Sequence changes in a minibinder against an ABM domain-containing protein

The starting design is a 94-residue minibinder of four helices, modelled against the helices and strands of an ABM domain-containing protein from Alphaproteobacteria.

Target sequence: MILIEGTVRIPPANLEKARGVMEQMIRASRAEAGCIDYAYSVDVLDPGLIRVNERWESREALAAHFKTAHMATWRSFFPELGITDRSLRLYEADPEPI

Starting design: SEEEEEEAFIRSAAKSLTVIYVQELGLDLEDEKVMEKFYEFAYVQTKLFYENDDFDSEELRAGLREVLNETLGGKISEEKFRSAVREFYYFMML

Backbone model:
Amino acid sequence: MILIEGTVRIPPANLEKARGVMEQMIRASRAEAGCIDYAYSVDVLDPGLIRVNERWESREALAAHFKTAHMATWRSFFPELGITDRSLRLYEADPEPI
Amino acid sequence: SEEEEEEAFIRSAAKSLTVIYVQELGLDLEDEKVMEKFYEFAYVQTKLFYENDDFDSEELRAGLREVLNETLGGKISEEKFRSAVREFYYFMML
């Protein structure tokens, strides 16, 4: 299993404008083959901090995700939305339910 | 066709990445020469990613350093260079 986790920053004033685009991105990503989970979350203590969490079955599924139409659309909004300070990490892990 | 659609994605990504590069470097978005130089590089960068899954290579780093030197007058800190290299990775991965 592949885990992607990290953060990006967005001006808090742009969150409402970004909601529809983020929803579209999340719903389309969750429908991809090999997507186990895909989520963006706003930090309760820091409204400009968006936490990114993704789980993929394989590196091949993740590589296909980067080339999807919804990824291309999402990237096109980065300048307008002011998305900055991207910081992401990839882990290979076998999760154990608690 | 898938090829026509992929080319459209490459060009769209290159345009967005150009704006991001120019903004992060504090350059002028109204400077057509600067925008063209960054777009030419960003197009190659995104095309190689779509064709070969290439995020990084010595050739891509050399190309980025060249466009930075041409647009910033050759006073590029290594910190700014490394930041620009990371920007592409995160841009494509997010």
């Amino acid at each position: 299993m592949i885990l992607i986790e990290g953060t990006v920053r967005i001006p808090p004033a742009n969150l409402e404008k970004a909601r529809g685009v983020m929803e579209q991105m999340i719903r389309a990503s969750r429908a991809e083959a090999g997507c186990i989970d895909y989520a963006y979350s706003v930090d309760v203590l820091d409204p400009g901090l968006i936490r990114v969490n993704e789980r993929w079955e394989s590196r091949e599924a993740l590589a296909a995700h980067f080339k999807t139409a919804h990824m291309a659309t999402w990237r096109s909004f980065f300048p307008e939305l002011g998305i900055t300070d991207r910081s992401l990490r990839l882990y290979e892990a076998d999760p154990e339910p608690i | 066709s898938e090829e026509e659609e992929e080319e459209a994605f490459i060009r769209s990504a290159a345009k967005s990445l150009t704006v991001i590069y120019v903004q992060e470097l504090g350059l002028d978005l109204e400077d057509e020469k600067v925008m063209e130089k960054f777009y030419e590089f960003a197009y190659v960068q995104t095309k190689l990613f779509y064709e070969n899954d290439d995020f990084d290579s010595e050739e891509l780093r050399a190309g980025l350093r060249e466009v930075l030197n041409e647009t910033l007058g050759g006073k590029i800190s290594e910190e700014k260079f490394r930041s620009a290299v990371r920007e592409f990775y995160y841009f494509m991965m997010l």

The binder's last residue, L94, rests among target V8, V52, F78, R86 and L88, and its backbone hydrogen-bonds to target Y38. Just before it, on helix 4, binder E87 and Y90 meet target R86, F91 and M92 lie against target R75, and M93 touches target F66. Around the end of helix 2, binder F49 and F55 also contact target F66, while Y50 and D53 engage target K67. Along helix 1, binder F9 meets target A69 and A72, S16 and V19 meet target P79, and I20 meets target F78.

All structures here, and the effect of every sequence change, are computed predictions rather than measurements. Mutations are in the binder, and each variant is made from and compared with the baseline, the best design up to that point.

1. In the S16L+D53Y+L94W variant, the bond with the target is predicted to be much weaker than in the baseline. No reliable pose emerges, so only the old contacts can guide interpretation. Tyrosine at 53 cannot keep the salt bridge to target K67, leucine at 16 puts more bulk beside target P79, and tryptophan may overfill the pocket around L94. Any of these could be responsible.

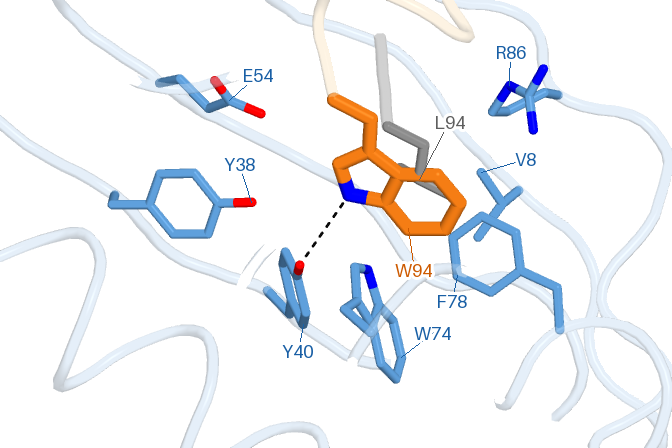
Binder L94W among target V8, Y38, F78 and R86, with the old side chain gray, the new one orange and target residues blue. Each close-up shows one of several predicted models, with close polar atoms joined by dashes; the description keeps to bonds found in a majority of the models.

2. The S16N+V34I+K80E+Y90N variant is predicted to bind the target far worse, and its placement is uncertain. Binder V34 and K80 have no lasting target contacts, and S16 touches only target P79. Y90, however, spreads its ring over target R86, S87 and L88. A small, polar asparagine would cover less of that surface, making Y90N a plausible but unproven cause.

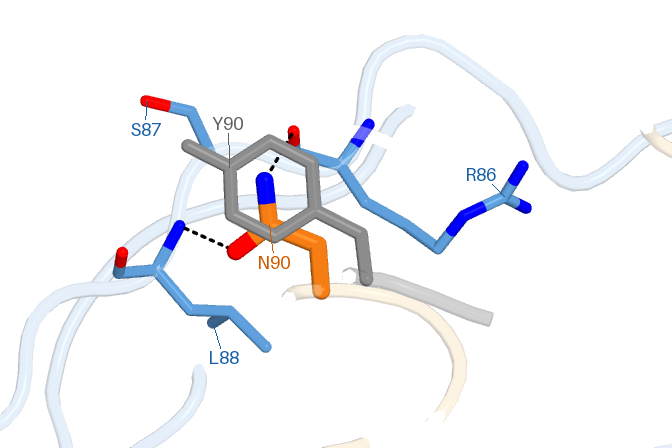
Binder Y90N beside target R86, S87 and L88.

3. Consider I20V+Y50F. The pair is predicted to hurt binding, and the model settles on no dependable arrangement. Valine shortens the helix 1 side chain that reaches target F78. Phenylalanine keeps the ring that lies against target K67 but lacks a hydroxyl, the likely source of Y50's hydrogen bond to target R75. The two effects cannot be separated, and the starting design remains the baseline.

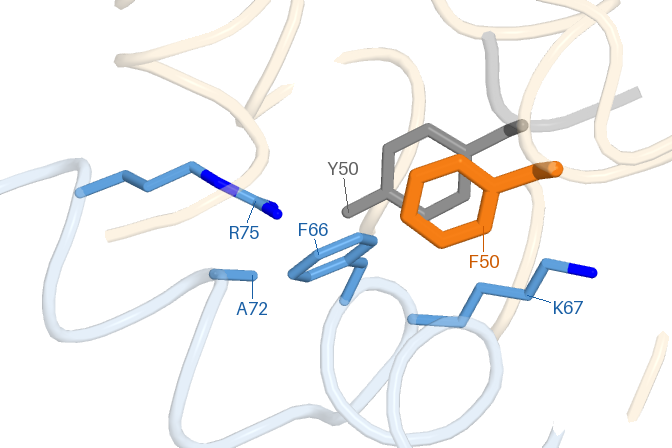
Binder Y50F near target F66, K67, A72 and R75.

4. With S16I+F49Y+Y50H+Y90F, the computed bond is much weaker than the baseline's. All four positions touch the target beforehand, and the variant yields no trustworthy complex. Binder F49 gains a hydroxyl near target F66, Y90 loses one near target R86, and a smaller, more polar ring faces target K67 from position 50. Even conservative aromatic exchanges may add up, though isoleucine beside target P79 could also contribute.

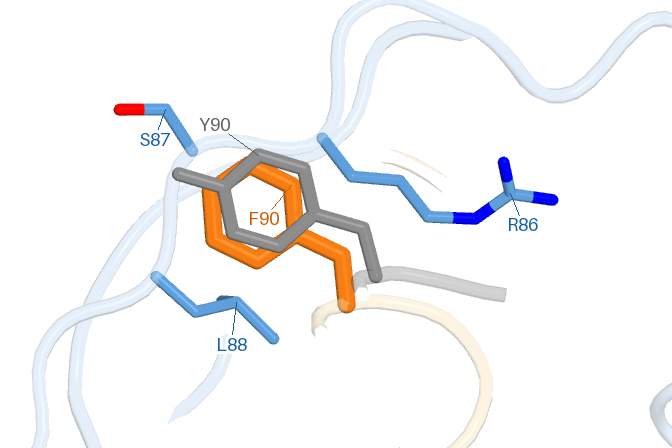
Binder Y90F next to target R86, S87 and L88.

5. The F9Q variant is predicted to bind the target better. Phenylalanine on helix 1 touches target A69 and A72, whereas glutamine touches only A72. The gain therefore comes without added packing at this position. One inference is that a flexible, polar side chain suits these two small alanines better than a rigid ring does. F9Q is carried forward in the new baseline.

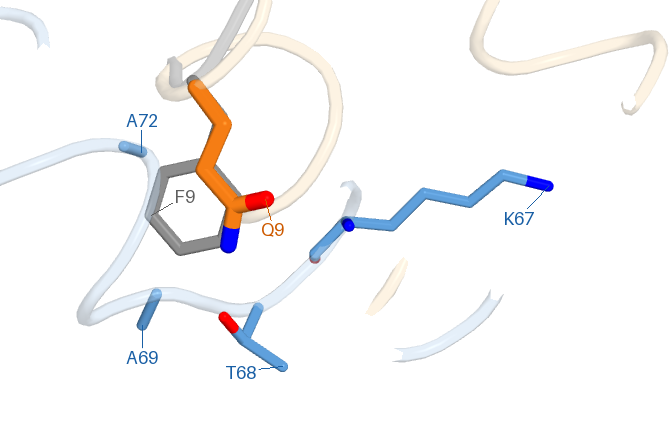
Binder F9Q facing target K67, T68, A69 and A72.

6. Next is E58P, which is expected to hurt binding. Position 58, in helix 3, makes no steady contact with the target as either residue. Elsewhere, binder F49 gains contact with target K67 and M93 with target I4, so the contacts do not explain the decline. Proline restricts the backbone and lacks an amide hydrogen, and may subtly shift the binder's own structure.

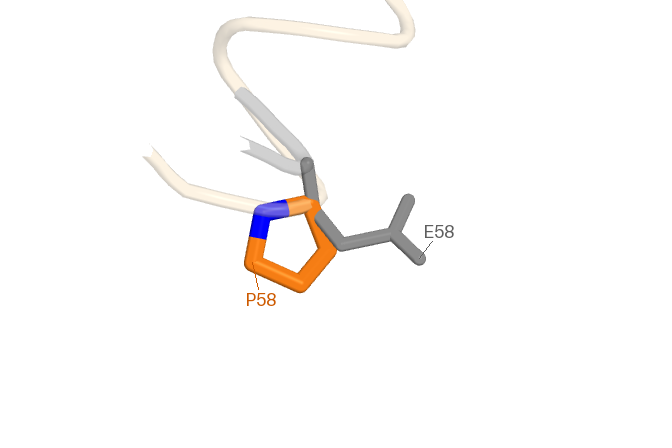
Binder E58P, with no target residue close enough to be drawn.

7. In the Y50D variant, the modelled bond is far weaker than in the baseline. Binder Y50 lies against target K67 and hydrogen-bonds to it through the backbone. Aspartate might seem a natural partner for lysine, yet no convincing pose is found. This single change suggests that position 50 needs to cover the lysine's hydrocarbon stem, which a short, charged side chain does poorly.

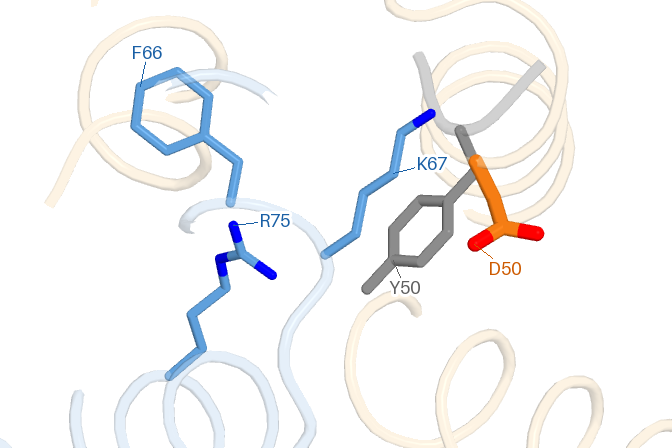
Binder Y50D close to target F66, K67 and R75.

8. The Q9Y+Y50E+F91D+M93T variant is predicted to bind much worse, with no well-defined position on the target. Three largely nonpolar contacts are altered together: binder Y50 on target K67, F91 on target R75 and F78, and M93 on target F66. Acids and a short threonine are probably poor substitutes there. A ring also returns to position 9, so the cause remains open.

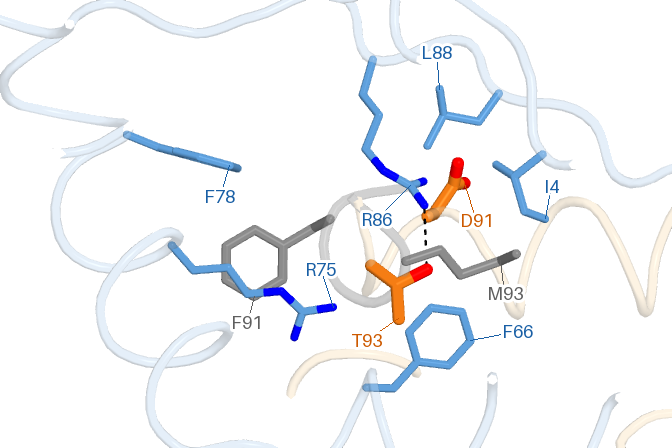
Binder M93T and F91D with target I4, F66, R75, F78, R86 and L88.

9. Take Y50F+D53E+F91L+L94K. The set is predicted to hurt binding severely, and the complex cannot be modelled with confidence. Lysine at 94 would bring a positive charge among target V8, V52 and F78, close to the likewise positive target R86. That is the most evident mismatch, but the binder also loses the ring at 91 and alters both of its partners for target K67.

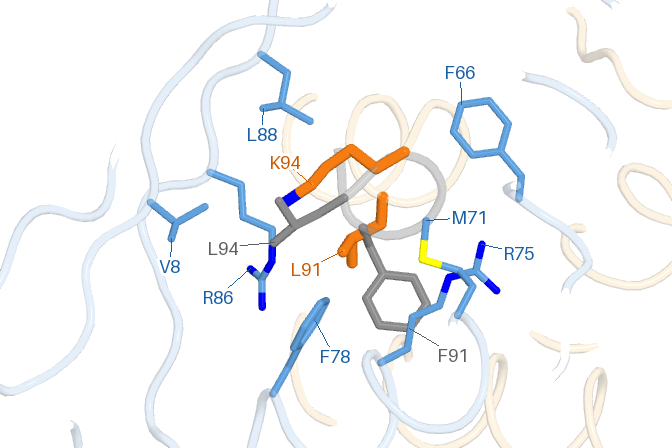
Binder L94K and F91L, laid onto the earlier design's pose, near target V8, F66, R75, F78 and R86.

10. In the I20E+Y50L variant, the predicted bond is stronger than in the baseline. Position 20 exchanges packing against target F78 for a salt bridge with target R86. Leucine at 50 keeps both the packing and the backbone hydrogen bond with target K67, so a ring is not required there. Binder L94 gains a backbone hydrogen bond to target Y40, while F91 loses its own to target R75. The salt bridge is an attractive explanation, but neither mutation is tested alone. Both enter the baseline.

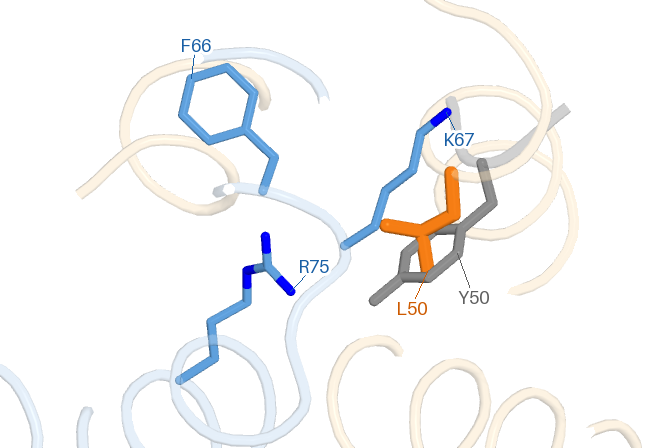
Binder Y50L alongside target F66, K67 and R75.

11. The Q9R+L50M+D53N+F55E variant is expected to bind the target far worse. No credible pose remains. Asparagine removes the charge with which binder D53 pairs with target K67, and glutamate replaces the loop phenylalanine that lies on target F66. Either could undermine this side of the interface, although arginine near target A72 and methionine at 50 cannot be excluded.

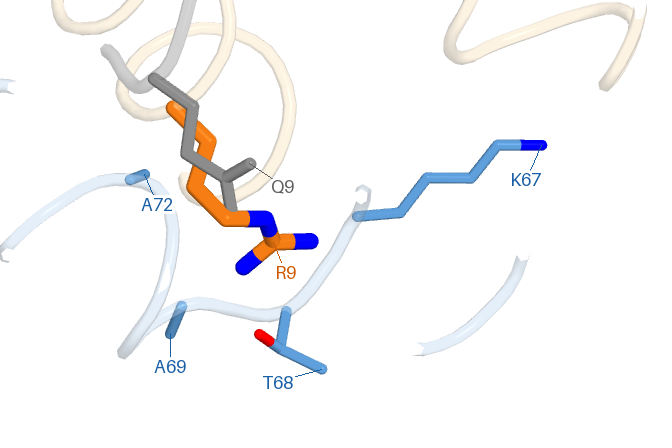
Binder Q9R opposite target K67, T68, A69 and A72.

12. Consider Q9Y on its own. It is predicted to hurt binding greatly, and glutamine's contact with target A72 gives way to an uncertain placement of the whole binder. Together with the earlier gain from replacing phenylalanine, this suggests that a bulky ring fits poorly against this target helix. Tyrosine's polar hydroxyl does not appear to compensate.

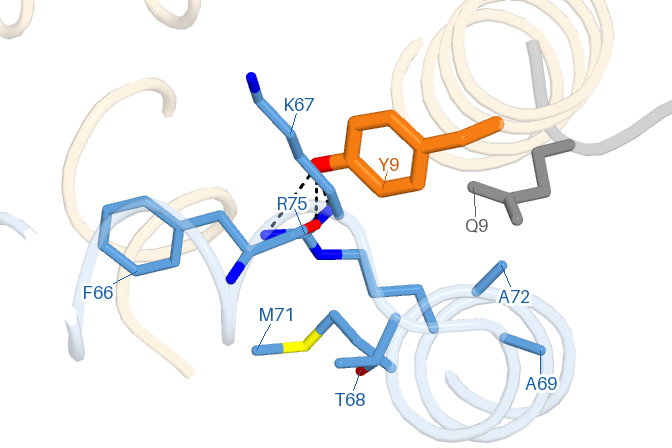
Binder Q9Y near target K67, A69, M71, A72 and R75.

13. For V34T+D56V+E58P, the bond is computed to be much weaker than in the baseline. None of these positions holds a steady target contact, before or after. Binder L94 loses its packing against target R86, and M93 again picks up target I4. The effect seems indirect, perhaps a shift in the binder's fold. E58P is a suspect, having been unfavorable alone, but it need not account for the whole loss.

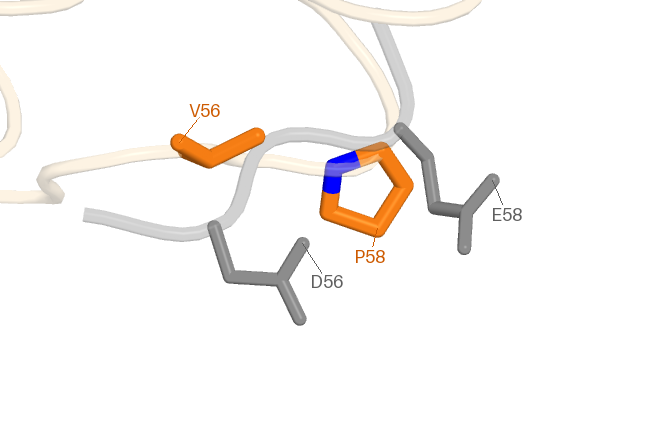
Binder D56V and E58P, with no target residue within drawing range.

14. The E20R+F49Y+M92Y variant is predicted to bind much worse and has no settled pose. Arginine at 20 replaces the salt bridge partner of target R86 with a like charge. At the same time, a hydroxyl is added to the ring that meets target F66, and a rigid tyrosine replaces the pliable methionine against target R75. Repulsion and crowding are both possible.

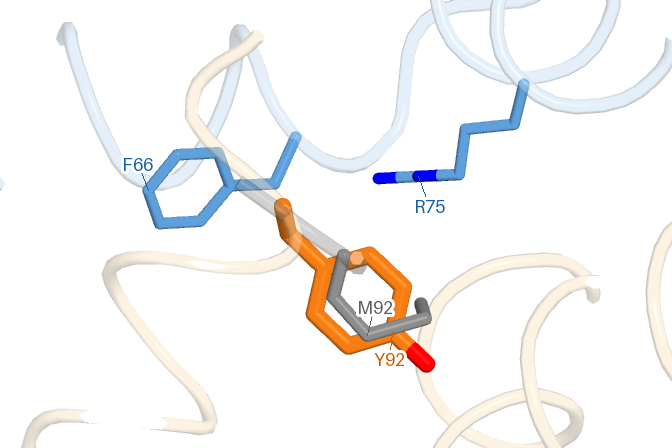
Binder M92Y beside target F66 and R75.

15. Turning to F55T+L94N, the pair is predicted to hurt binding badly. The model finds no reliable way to place the binder. Both mutations put small, polar residues at hydrophobic contacts: binder F55 on target F66, and L94 among target V8, F78, R86 and L88. Asparagine is close to leucine in shape, but its amide would be costly to bury. The share due to each is unknown.

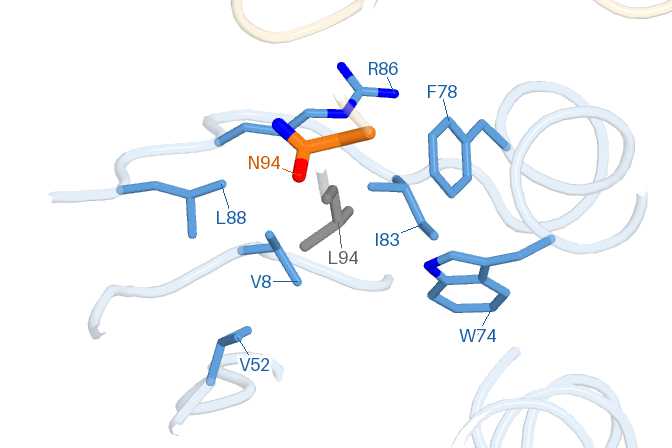
Binder L94N, laid onto the earlier design's pose, among target V8, V52, F78, R86 and L88.

16. In the E20D+L50F+L94V variant, the predicted bond is far weaker than in the baseline. Here the new contacts can be read. Aspartate keeps the salt bridge to target R86, and phenylalanine still lies on target K67, though without the backbone hydrogen bond. Valine retains target R86 and L88 but loses V8 and F78, along with the backbone hydrogen bonds to Y38 and Y40. Binder S16 also leaves target P79. The losses cluster at 94, suggesting that valine is too short, although L94V is not isolated.

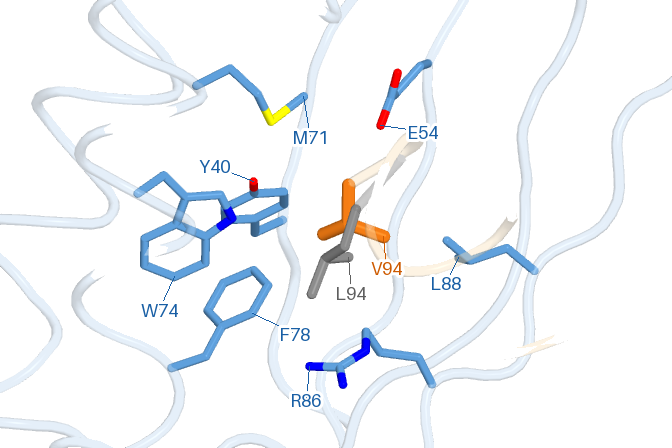
Binder L94V with target Y40, W74, F78, R86 and L88.

17. The E20Q+F91Q variant is predicted to bind the target much worse, and its pose is unresolved. Glutamine at 20 keeps glutamate's shape without the charge that pairs with target R86. At 91 it removes the ring lying against target R75 and F78. An aromatic face complements both arginine and phenylalanine, so its loss may matter, but this pair cannot show which change dominates.

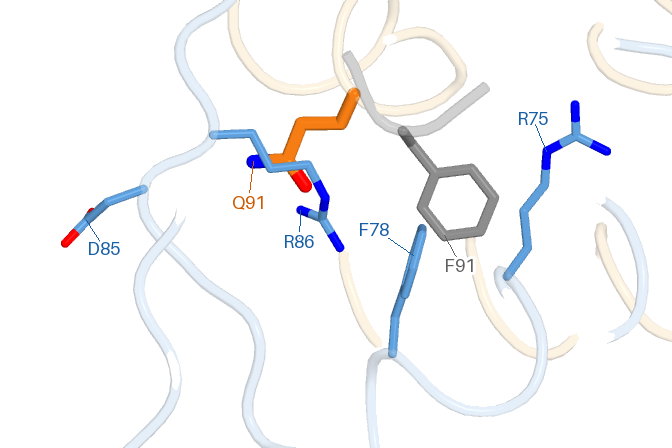
Binder F91Q, laid onto the earlier design's pose, near target R75, F78, D85 and R86.

18. Now take S16N+E20L+Y21F+D56V. The combination is predicted to help binding. Asparagine at 16 keeps contact with target P79, while positions 21 and 56 stay clear of the target. Leucine at 20 only grazes target R86, and L50 loses its backbone hydrogen bond to target K67. The one gain is binder F55 against target A63, perhaps because the neighboring D56V adjusts the loop. The contacts explain little, but the salt bridge at 20 is evidently dispensable here, and S16N and D56V, both seen earlier in weaker variants, can be accommodated. All four mutations are carried forward.

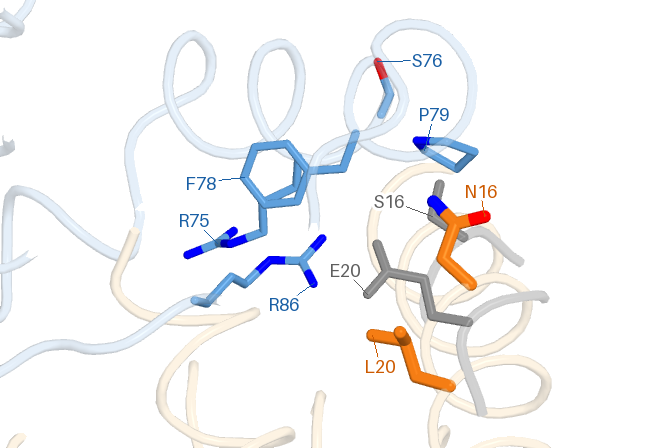
Binder S16N and E20L facing target R75, F78, P79 and R86.

19. In the L20E+I76Y+A84V variant, the bond is predicted to be stronger than in the baseline. Glutamate restores the salt bridge to target R86 in place of leucine's glancing touch. Binder positions 76, in a loop, and 84, in helix 4, make no steady target contact in either form. The charge pair is the most direct explanation, though the other two mutations may help through the binder's fold. All three are kept.

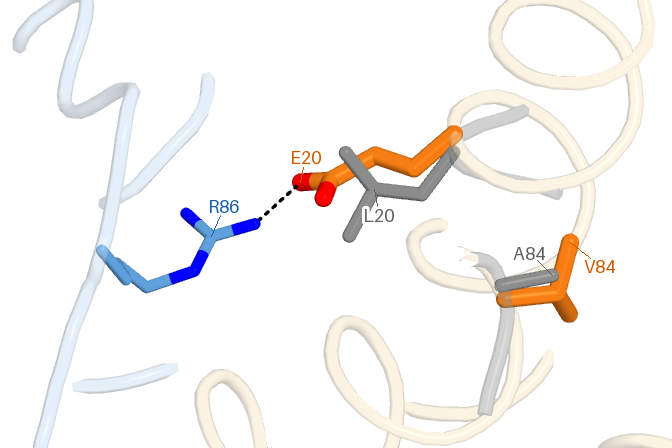
Binder L20E and A84V, shown with target R86.

This last variant is the best design overall. It carries F9Q+S16N+I20E+Y21F+Y50L+D56V+I76Y+A84V relative to the start, and is predicted to bind far better, with a confidently modelled interface.

Final design: SEEEEEEAQIRSAAKNLTVEFVQELGLDLEDEKVMEKFYEFAYVQTKLFLENDDFVSEELRAGLREVLNETLGGKYSEEKFRSVVREFYYFMML

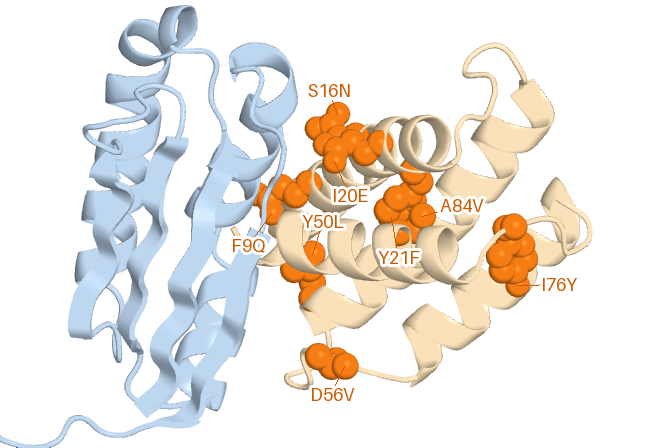
The whole final complex, with the target pale blue, the binder pale orange and the side chains that differ from the start as orange spheres.

The predictions favor a binder whose terminal leucine sits among target V8, W74, F78, R86 and L88, with backbone hydrogen bonds to target Y38 and Y40. Every variant with a larger, smaller, polar or charged residue at 94 fares much worse, though always alongside other mutations. The same caveat applies to the rest of the hydrophobic interface: binder Y90 and F91 against target R86, L88, R75 and F78, M92 against target R75, and F49, F55 and M93 around target F66.

At the target's basic residues, the favored arrangement combines charge pairing with nonpolar cover. Target K67 takes a salt bridge from binder D53 and packing from leucine at 50. Target R86 pairs with binder E87 and with glutamate at 20, which appears helpful but not essential. On helix 1, glutamine at 9 suits target A72, and serine or asparagine at 16 can sit against target P79.

The clearest things to avoid, each supported by a single mutation, are an aromatic ring at binder position 9, aspartate at 50 and proline at 58. The last lies away from the target, so the predictions also favor care over the framework that holds the contacting residues in place.